Designing a nanobody against a PqqD family protein

The target, a PqqD family protein from Bacteriovoracales: MKIDLNKDVVYFMDEETLVITDLNADAKAYRVSGSLAKFSYELFQGNSTFTKLSKKFKEDEVKQLKSFLKDLESLSILRLSESAD

The starting nanobody, numbered sequentially along its chain: EVQLVESGGGLVEAGGSLRLSCVASGLPSSIDIMAWFRQVPGQEREFVSHISRDGSSKYYADSVKGRFTISRDNAKNAMYLQMNELKPDDTAVYYCAALWGLGGDYYDPRDYVFWGQGTQVTVSS

Backbone model:
């Protein structure tokens, strides 16, 4: 699984919370908390893969990570693609 | 298009009970945590309780433990707060909220991304 952020999406860490802003939607912002915030930040940076980052998580939690990314795709924050890794 | 709608608030005498409901529409399916907060005019929002999607993790503020019970019905996209042994100090506007999160404590209202409009609870002596 690979992700591509849409070009007008910006993100940053506000303390322990990830803030994702869609500049095309009047700068609508989404906040993401907990371990999901750190996971998503590292994934968005592009320095690691979903598979590598998800190793720290339980099987049920990995399902939640995938569901979260699909929701962000539905919100037009990113696109998901198949990965051979 | 995400909407959280609270209901069940009202006026009740001390020692009485109320049941609050929060019905969600358009909520992203990966939202795990839903919560109740309350607010008295002139004060910041106060954490009351939160619950995970499968209901396995429930947490309560110390001031409501043993009196309030949170529950969730995912088939109806609803969350509930059963409030027993109500006290005048429980008087507030009660808000339903939701966030994306995993593996943390979720007592800070700043971490919540979706909010309802609130329902008034008034407890008279």
């Amino acid at each position: 699984m690979k992700i591509d952020l849409n070009k007008d999406v910006v993100y940053f860490m506000d303390e322990e919370t990830l803030v994702i802003t869609d500049l095309n939607a009047d700068a609508k912002a989404y906040r993401v908390s907990g371990s999901l915030a750190k996971f998503s930040y590292e994934l968005f940076q592009g320095n690691s893969t979903f598979t590598k980052l998800s190793k720290k998580f339980k099987e049920d939690e990995v399902k939640q990570l995938k569901s979260f990314l699909k929701d962000l795709e539905s919100l037009s924050i990113l696109r998901l693609s198949e990965s051979a890794d | 298009e995400v909407q959280l709608v609270e209901s069940g608030g009202g006026l009740v005498e001390a020692g009485g009970s109320l049941r609050l409901s929060c019905v969600a529409s358009g909520l992203p399916s990966s939202i795990d945590i839903m919560a109740w907060f309350r607010q008295v005019p002139g004060q910041e929002r106060e954490f009351v309780s939160h619950i995970s999607r499968d209901g396995s993790s429930k947490y309560y503020a110390d001031s409501v433990k043993g009196r309030f019970t949170i529950s969730r019905d995912n088939a109806k996209n609803a969350m509930y707060l059963q409030m027993n042994e109500l006290k005048p100090d429980d008087t507030a506007v009660y808000y339903c909220a939701a966030l994306w999160g995993l593996g943390g404590d979720y007592y800070d209202p700043r971490d919540y991304v979706f909010w309802g409009q609130g329902t008034q609870v008034t407890v008279s002596s």

Nobody measured binding here; every structure and outcome is a computed prediction.

Problem: Should S29P/S30D go into the affinity-maturation round?

Solution: No; it seems to undermine predicted binding, so the starting design remains the template, our best so far. Both CDR1 serines hydrogen-bond to target D71. Proline loses its bonds, while aspartate keeps only a backbone bond and brings negative charge beside D71, probably causing repulsion.

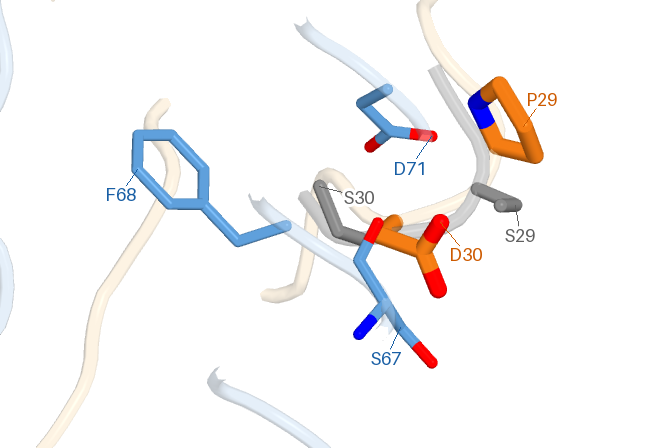
S29P/S30D beside target S67, F68 and D71, with old side chains gray, new ones orange and target residues blue. These views use one predicted model apiece and draw its polar contacts as dashes; the text goes by what most predictions agree on, which may be fewer bonds.

Problem: If we make D32S/L102I, do we lose affinity?

Solution: No, predicted affinity is kept, and the template stands. In CDR1, D32 only grazes the target and serine makes no lasting contact. In CDR3, isoleucine retains leucine's backbone pairing with target S35 and packing against L36 and E61, exchanging F57 for Q64. Similar hydrophobic bulk apparently suffices.

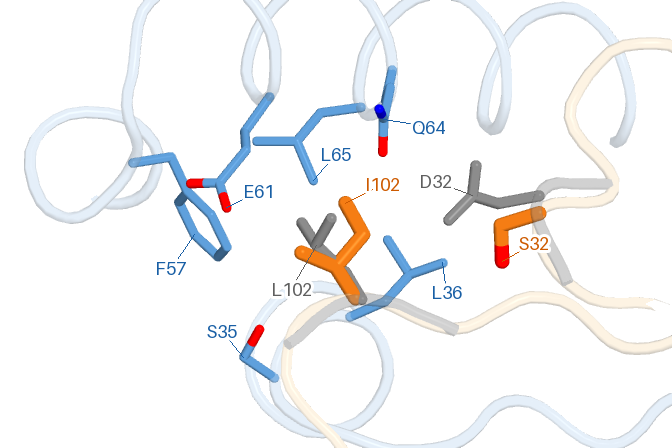
L102I/D32S with target S35, L36, F57, E61 and Q64.

Problem: Can the G101V/L102R variant out-bind the template?

Solution: No, it is predicted to fall far short, with no reliable binding arrangement. Valine may crowd CDR3 where glycine skims target S33 and L36, or charged arginine may suit leucine's site against L36 and F57 poorly.

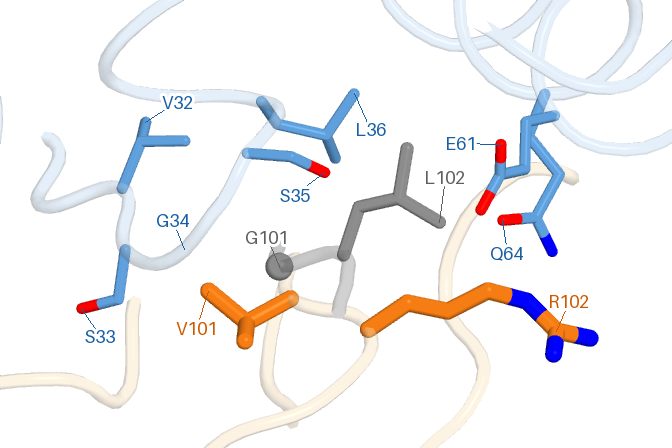
L102R/G101V with target S33, S35, L36 and E61.

Problem: Does G103N/F114W make the binder–target association less stable?

Solution: No, the modelled association becomes more stable, and this design becomes the template. In CDR3, glycine hardly reaches target S35, whereas asparagine's amide hydrogen-bonds to E61. Tryptophan, like phenylalanine, rests against target Y30. Binder W100 also gains contact with target L72, and binder D111 a salt bridge to R31. Either substitution could be responsible.

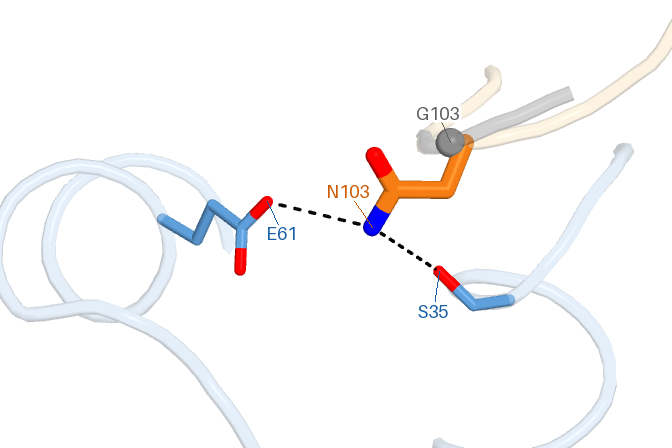
G103N with target S35 and E61.

Problem: Where does the S30E/D111E variant land relative to the template?

Solution: Far below it in predicted binding, with no dependable placement. Glutamate at binder position 30 would put an acid near target D71 again. In CDR3, lengthening D111 may upset its hydrogen bond to target T17 and salt bridge to R31.

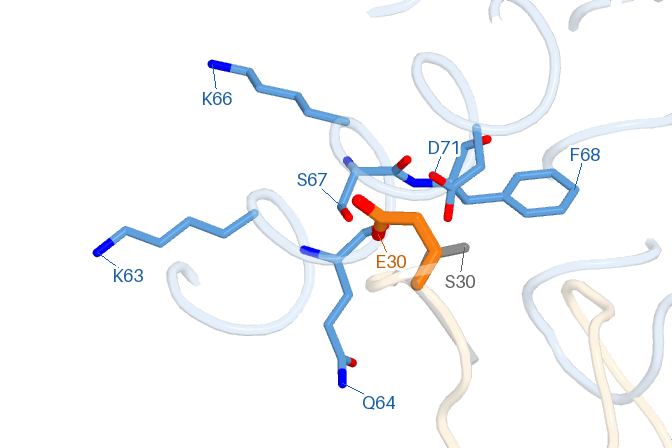
S30E, overlaid on the template's pose, with target S67, F68 and D71.

Problem: Plainly, does S30N/D32Y help or harm binding?

Solution: It harms predicted binding greatly. Asparagine loses serine's hold on target S67, F68 and D71, and tyrosine loses the hydrogen bond that D32 makes to target Q64 in this template. Binder L102 also loses its backbone pairing with target S33 and S35, suggesting that the disturbance spreads beyond CDR1.

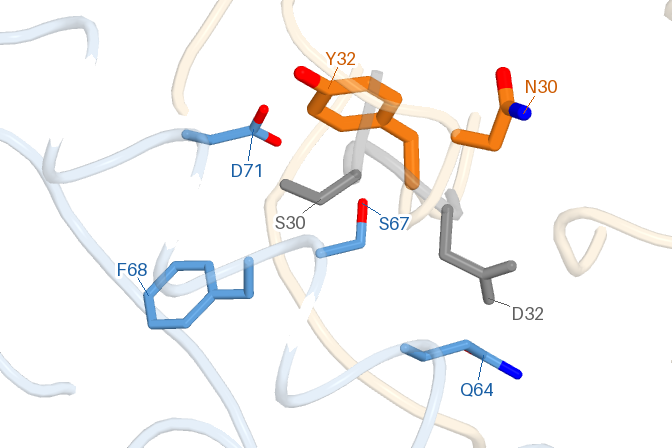
S30N/D32Y with target Q64, S67, F68 and D71.

Problem: Should S30M/N103Q be taken forward for maturation?

Solution: No; it seems to undermine modelled binding severely. Methionine lacks serine's hydroxyl and only brushes target D71. Glutamine, one carbon longer than asparagine, loses the bond to target E61, and binder L102's backbone pairing goes too. Reach may matter as much as chemistry.

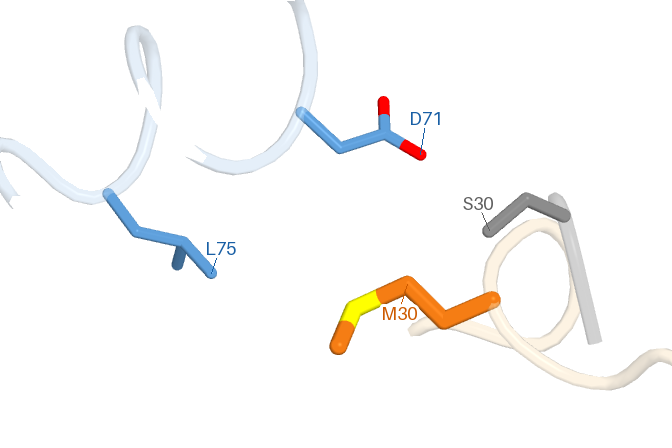
S30M with target D71 and L75, the old binder overlaid on the new pose.

Problem: If we make G101Y/D111T, does it cost us affinity?

Solution: Yes, predicted affinity falls. Tyrosine's ring only grazes target L36 and Q64. Threonine lies against target S33 but gives up aspartate's bonds to T17 and R31. Binder W100 and L102 both lose backbone pairing with S33, which may be the greater cost.

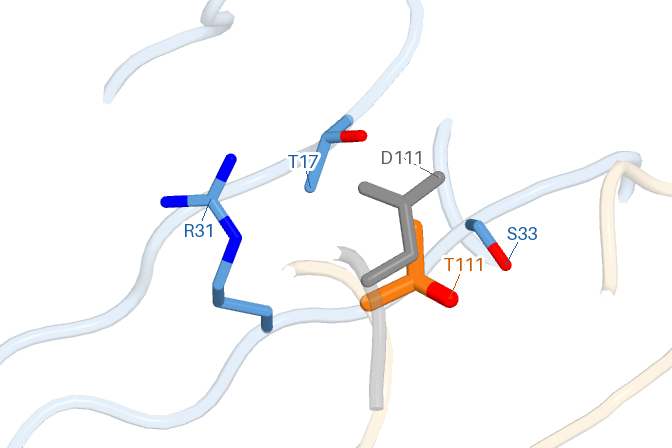
D111T with target T17, R31 and S33.

Problem: Can N103Y/Y106T out-bind the template?

Solution: No, it falls far short in the prediction, which finds no convincing complex. These CDR3 substitutions remove the amide that bonds to target E61 and the ring that rests on target S33, either of which might explain the drop.

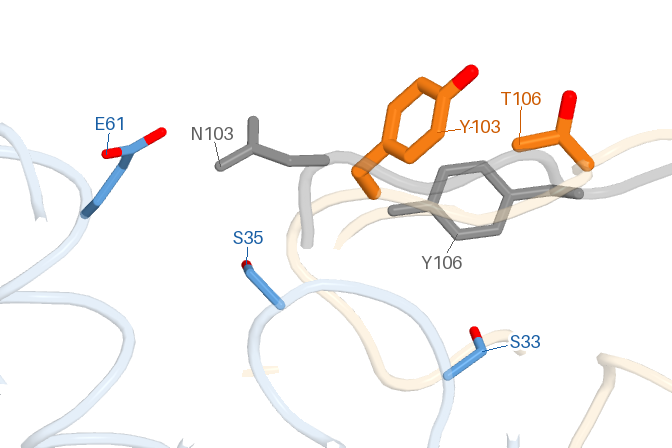
N103Y/Y106T with target S33, S35 and E61.

Problem: Does D32L/L99W destabilize the association?

Solution: Yes, the modelled association becomes much less stable, and its geometry is uncertain. Leucine cannot reproduce D32's hydrogen bond to target Q64. L99, in CDR3, scarcely meets target S33, and a bulky tryptophan there might distort the loop.

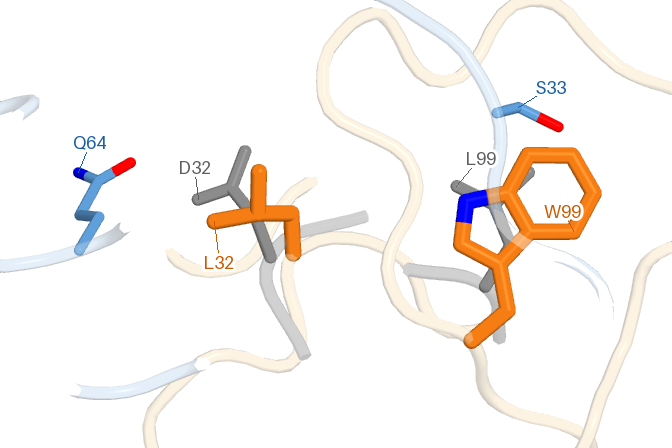
L99W/D32L with target S33 and Q64.

Problem: Where does R53W/G101P land against the template?

Solution: Far below it, by prediction, with no trustworthy arrangement. R53, in CDR2, has no persistent target contact to lose. Proline replaces a flexible glycine near target S33 and L36, and might bend the backbone between binder W100 and L102 out of register.

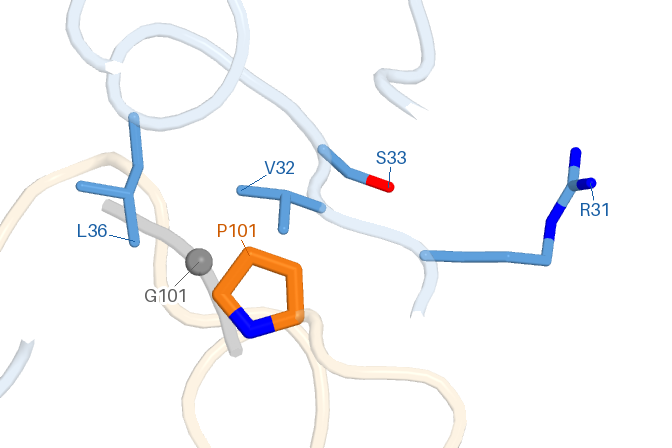
G101P with target R31, V32, S33 and L36.

Problem: Does N103G/Y106K help or harm the binder?

Solution: It does great harm to predicted binding. Restoring glycine removes the bond to target E61, and lysine abandons tyrosine's contact with target S33. Binder W100 and L102 lose their backbone pairing with S33, and D111 its salt bridge, so CDR3 appears to loosen broadly.

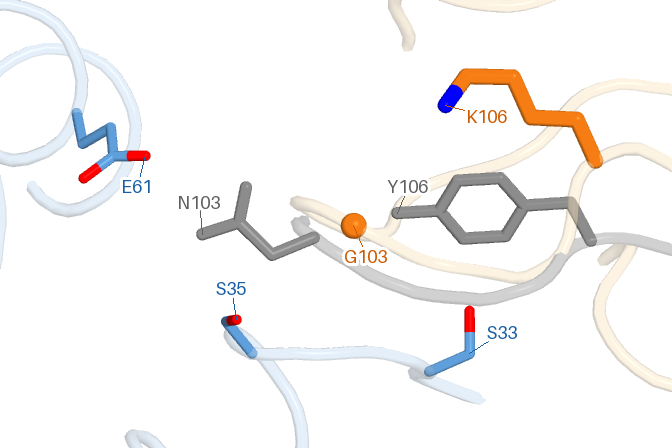
N103G/Y106K with target S33, S35 and E61.

Problem: Should D32I/R110W enter the maturation round?

Solution: It is optional; predicted binding seems unaffected, and the template stays. Isoleucine loses the bond to target Q64, but neighboring binder I31 now packs against target L36, Q64 and F68, perhaps compensating. In CDR3, tryptophan preserves arginine's backbone hydrogen bond to target R31.

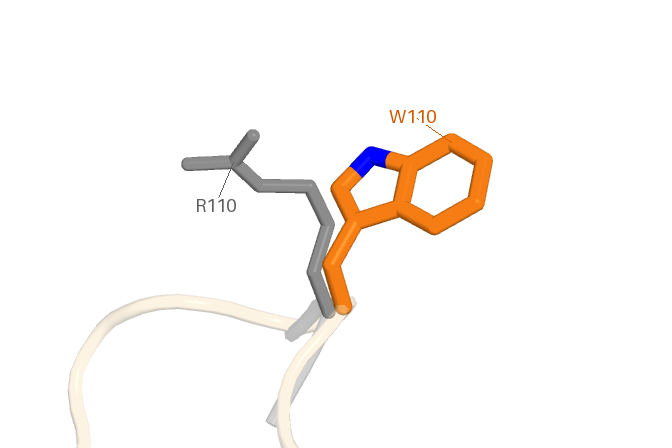
R110W, with no target residue near enough to draw.

Problem: If we make S29N/W100D, do we give up affinity?

Solution: Yes, predicted affinity falls steeply, and no credible complex emerges. W100, in CDR3, packs against target Y30, V32, F68, L72 and L75, a hydrophobic patch that a small, charged aspartate would suit badly. That is the likelier cause, although asparagine may also disturb S29's bonds to target D71.

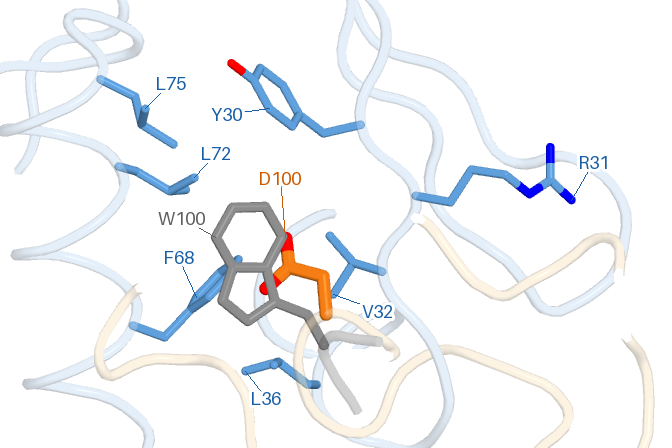
W100D, overlaid on the template's pose, with target Y30, V32, F68, L72 and L75.

Problem: Can G104A/V113A out-bind the template?

Solution: Yes, it is predicted to, and it becomes the template. In CDR3, G104 just skirts target G34, whereas alanine packs against S33; A113 keeps valine's contact with target R31. Nearby, binder R110 trades its R31 bond for a salt bridge to target E15, D111 shifts from R31 to S33, and Y106 leaves S33. The loop seems to resettle favorably, though neither substitution is tested alone.

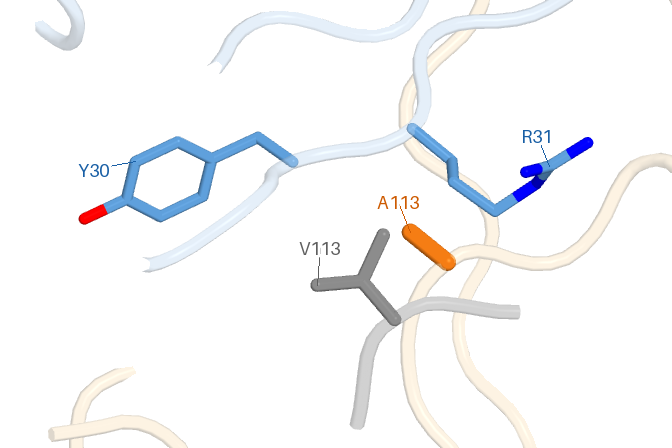
V113A with target Y30 and R31.

Problem: Does P28Y/D111S make the association less stable?

Solution: No, it becomes more stable in the prediction, and both substitutions join the template. In CDR1, proline packs only against target D71, while tyrosine's larger ring also reaches Y30 and L75, plausibly covering more hydrophobic surface. Serine keeps D111's backbone hydrogen bond to target S33. The gain comes despite binder S29 losing a bond to D71 and W114 leaving Y30.

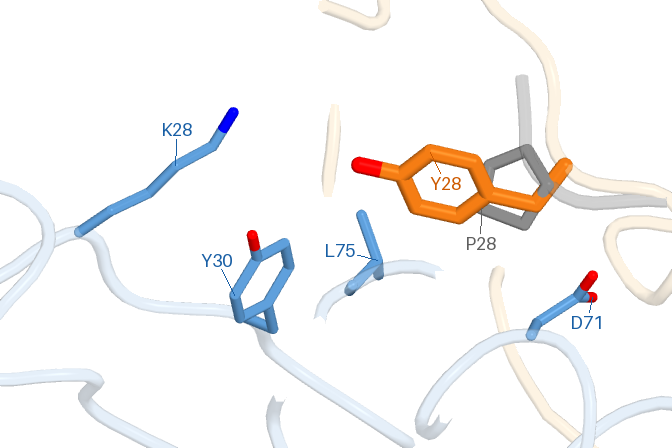
P28Y with target K28, Y30, D71 and L75.

Problem: Where does S30V/N103K land relative to the template?

Solution: Far below it in predicted binding. Valine still touches target F68 but loses serine's hydrogen bonds to D71. Lysine replaces asparagine's bonds to target S35 and E61 with a salt bridge to E61, and binder Y28 slips off target Y30. The new charge pair apparently cannot offset these losses.

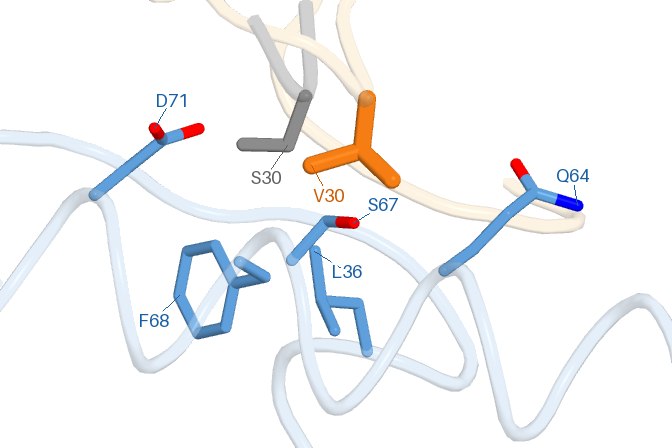
S30V with target S67, F68 and D71.

The best design carries P28Y/G103N/G104A/D111S/V113A/F114W and is predicted to bind far better than the start, with a confidently modelled interface: EVQLVESGGGLVEAGGSLRLSCVASGLYSSIDIMAWFRQVPGQEREFVSHISRDGSSKYYADSVKGRFTISRDNAKNAMYLQMNELKPDDTAVYYCAALWGLNADYYDPRSYAWWGQGTQVTVSS

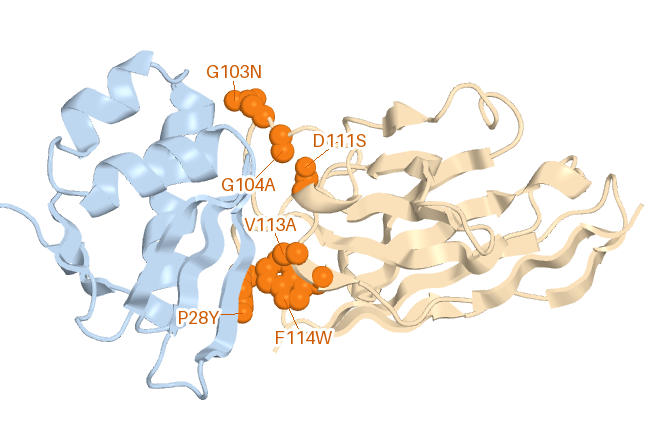
The final complex, target pale blue and binder pale orange, with side chains that differ from the start as orange spheres.

What does this target want? Since substitutions came in pairs, individual preferences are inferences. The predictions favor a large aromatic at binder position 100, against target Y30, V32, F68 and L72, and tyrosine at 28, reaching target Y30 and L75. They favor small, polar serines at 29 and 30 for target D71; every design replacing S30 fares worse.

In CDR3, they favor backbone pairing of binder 100 and 102 with target S33 and S35, with glycine at 101, leucine or isoleucine at 102, and asparagine at 103 for target E61. Small residues suit binder 104, 111 and 113, while positions 32 and 110 tolerate some change. Avoid acids near target D71, charge against the hydrophobic patches, and bulk or rigidity that could disrupt the backbone pairing.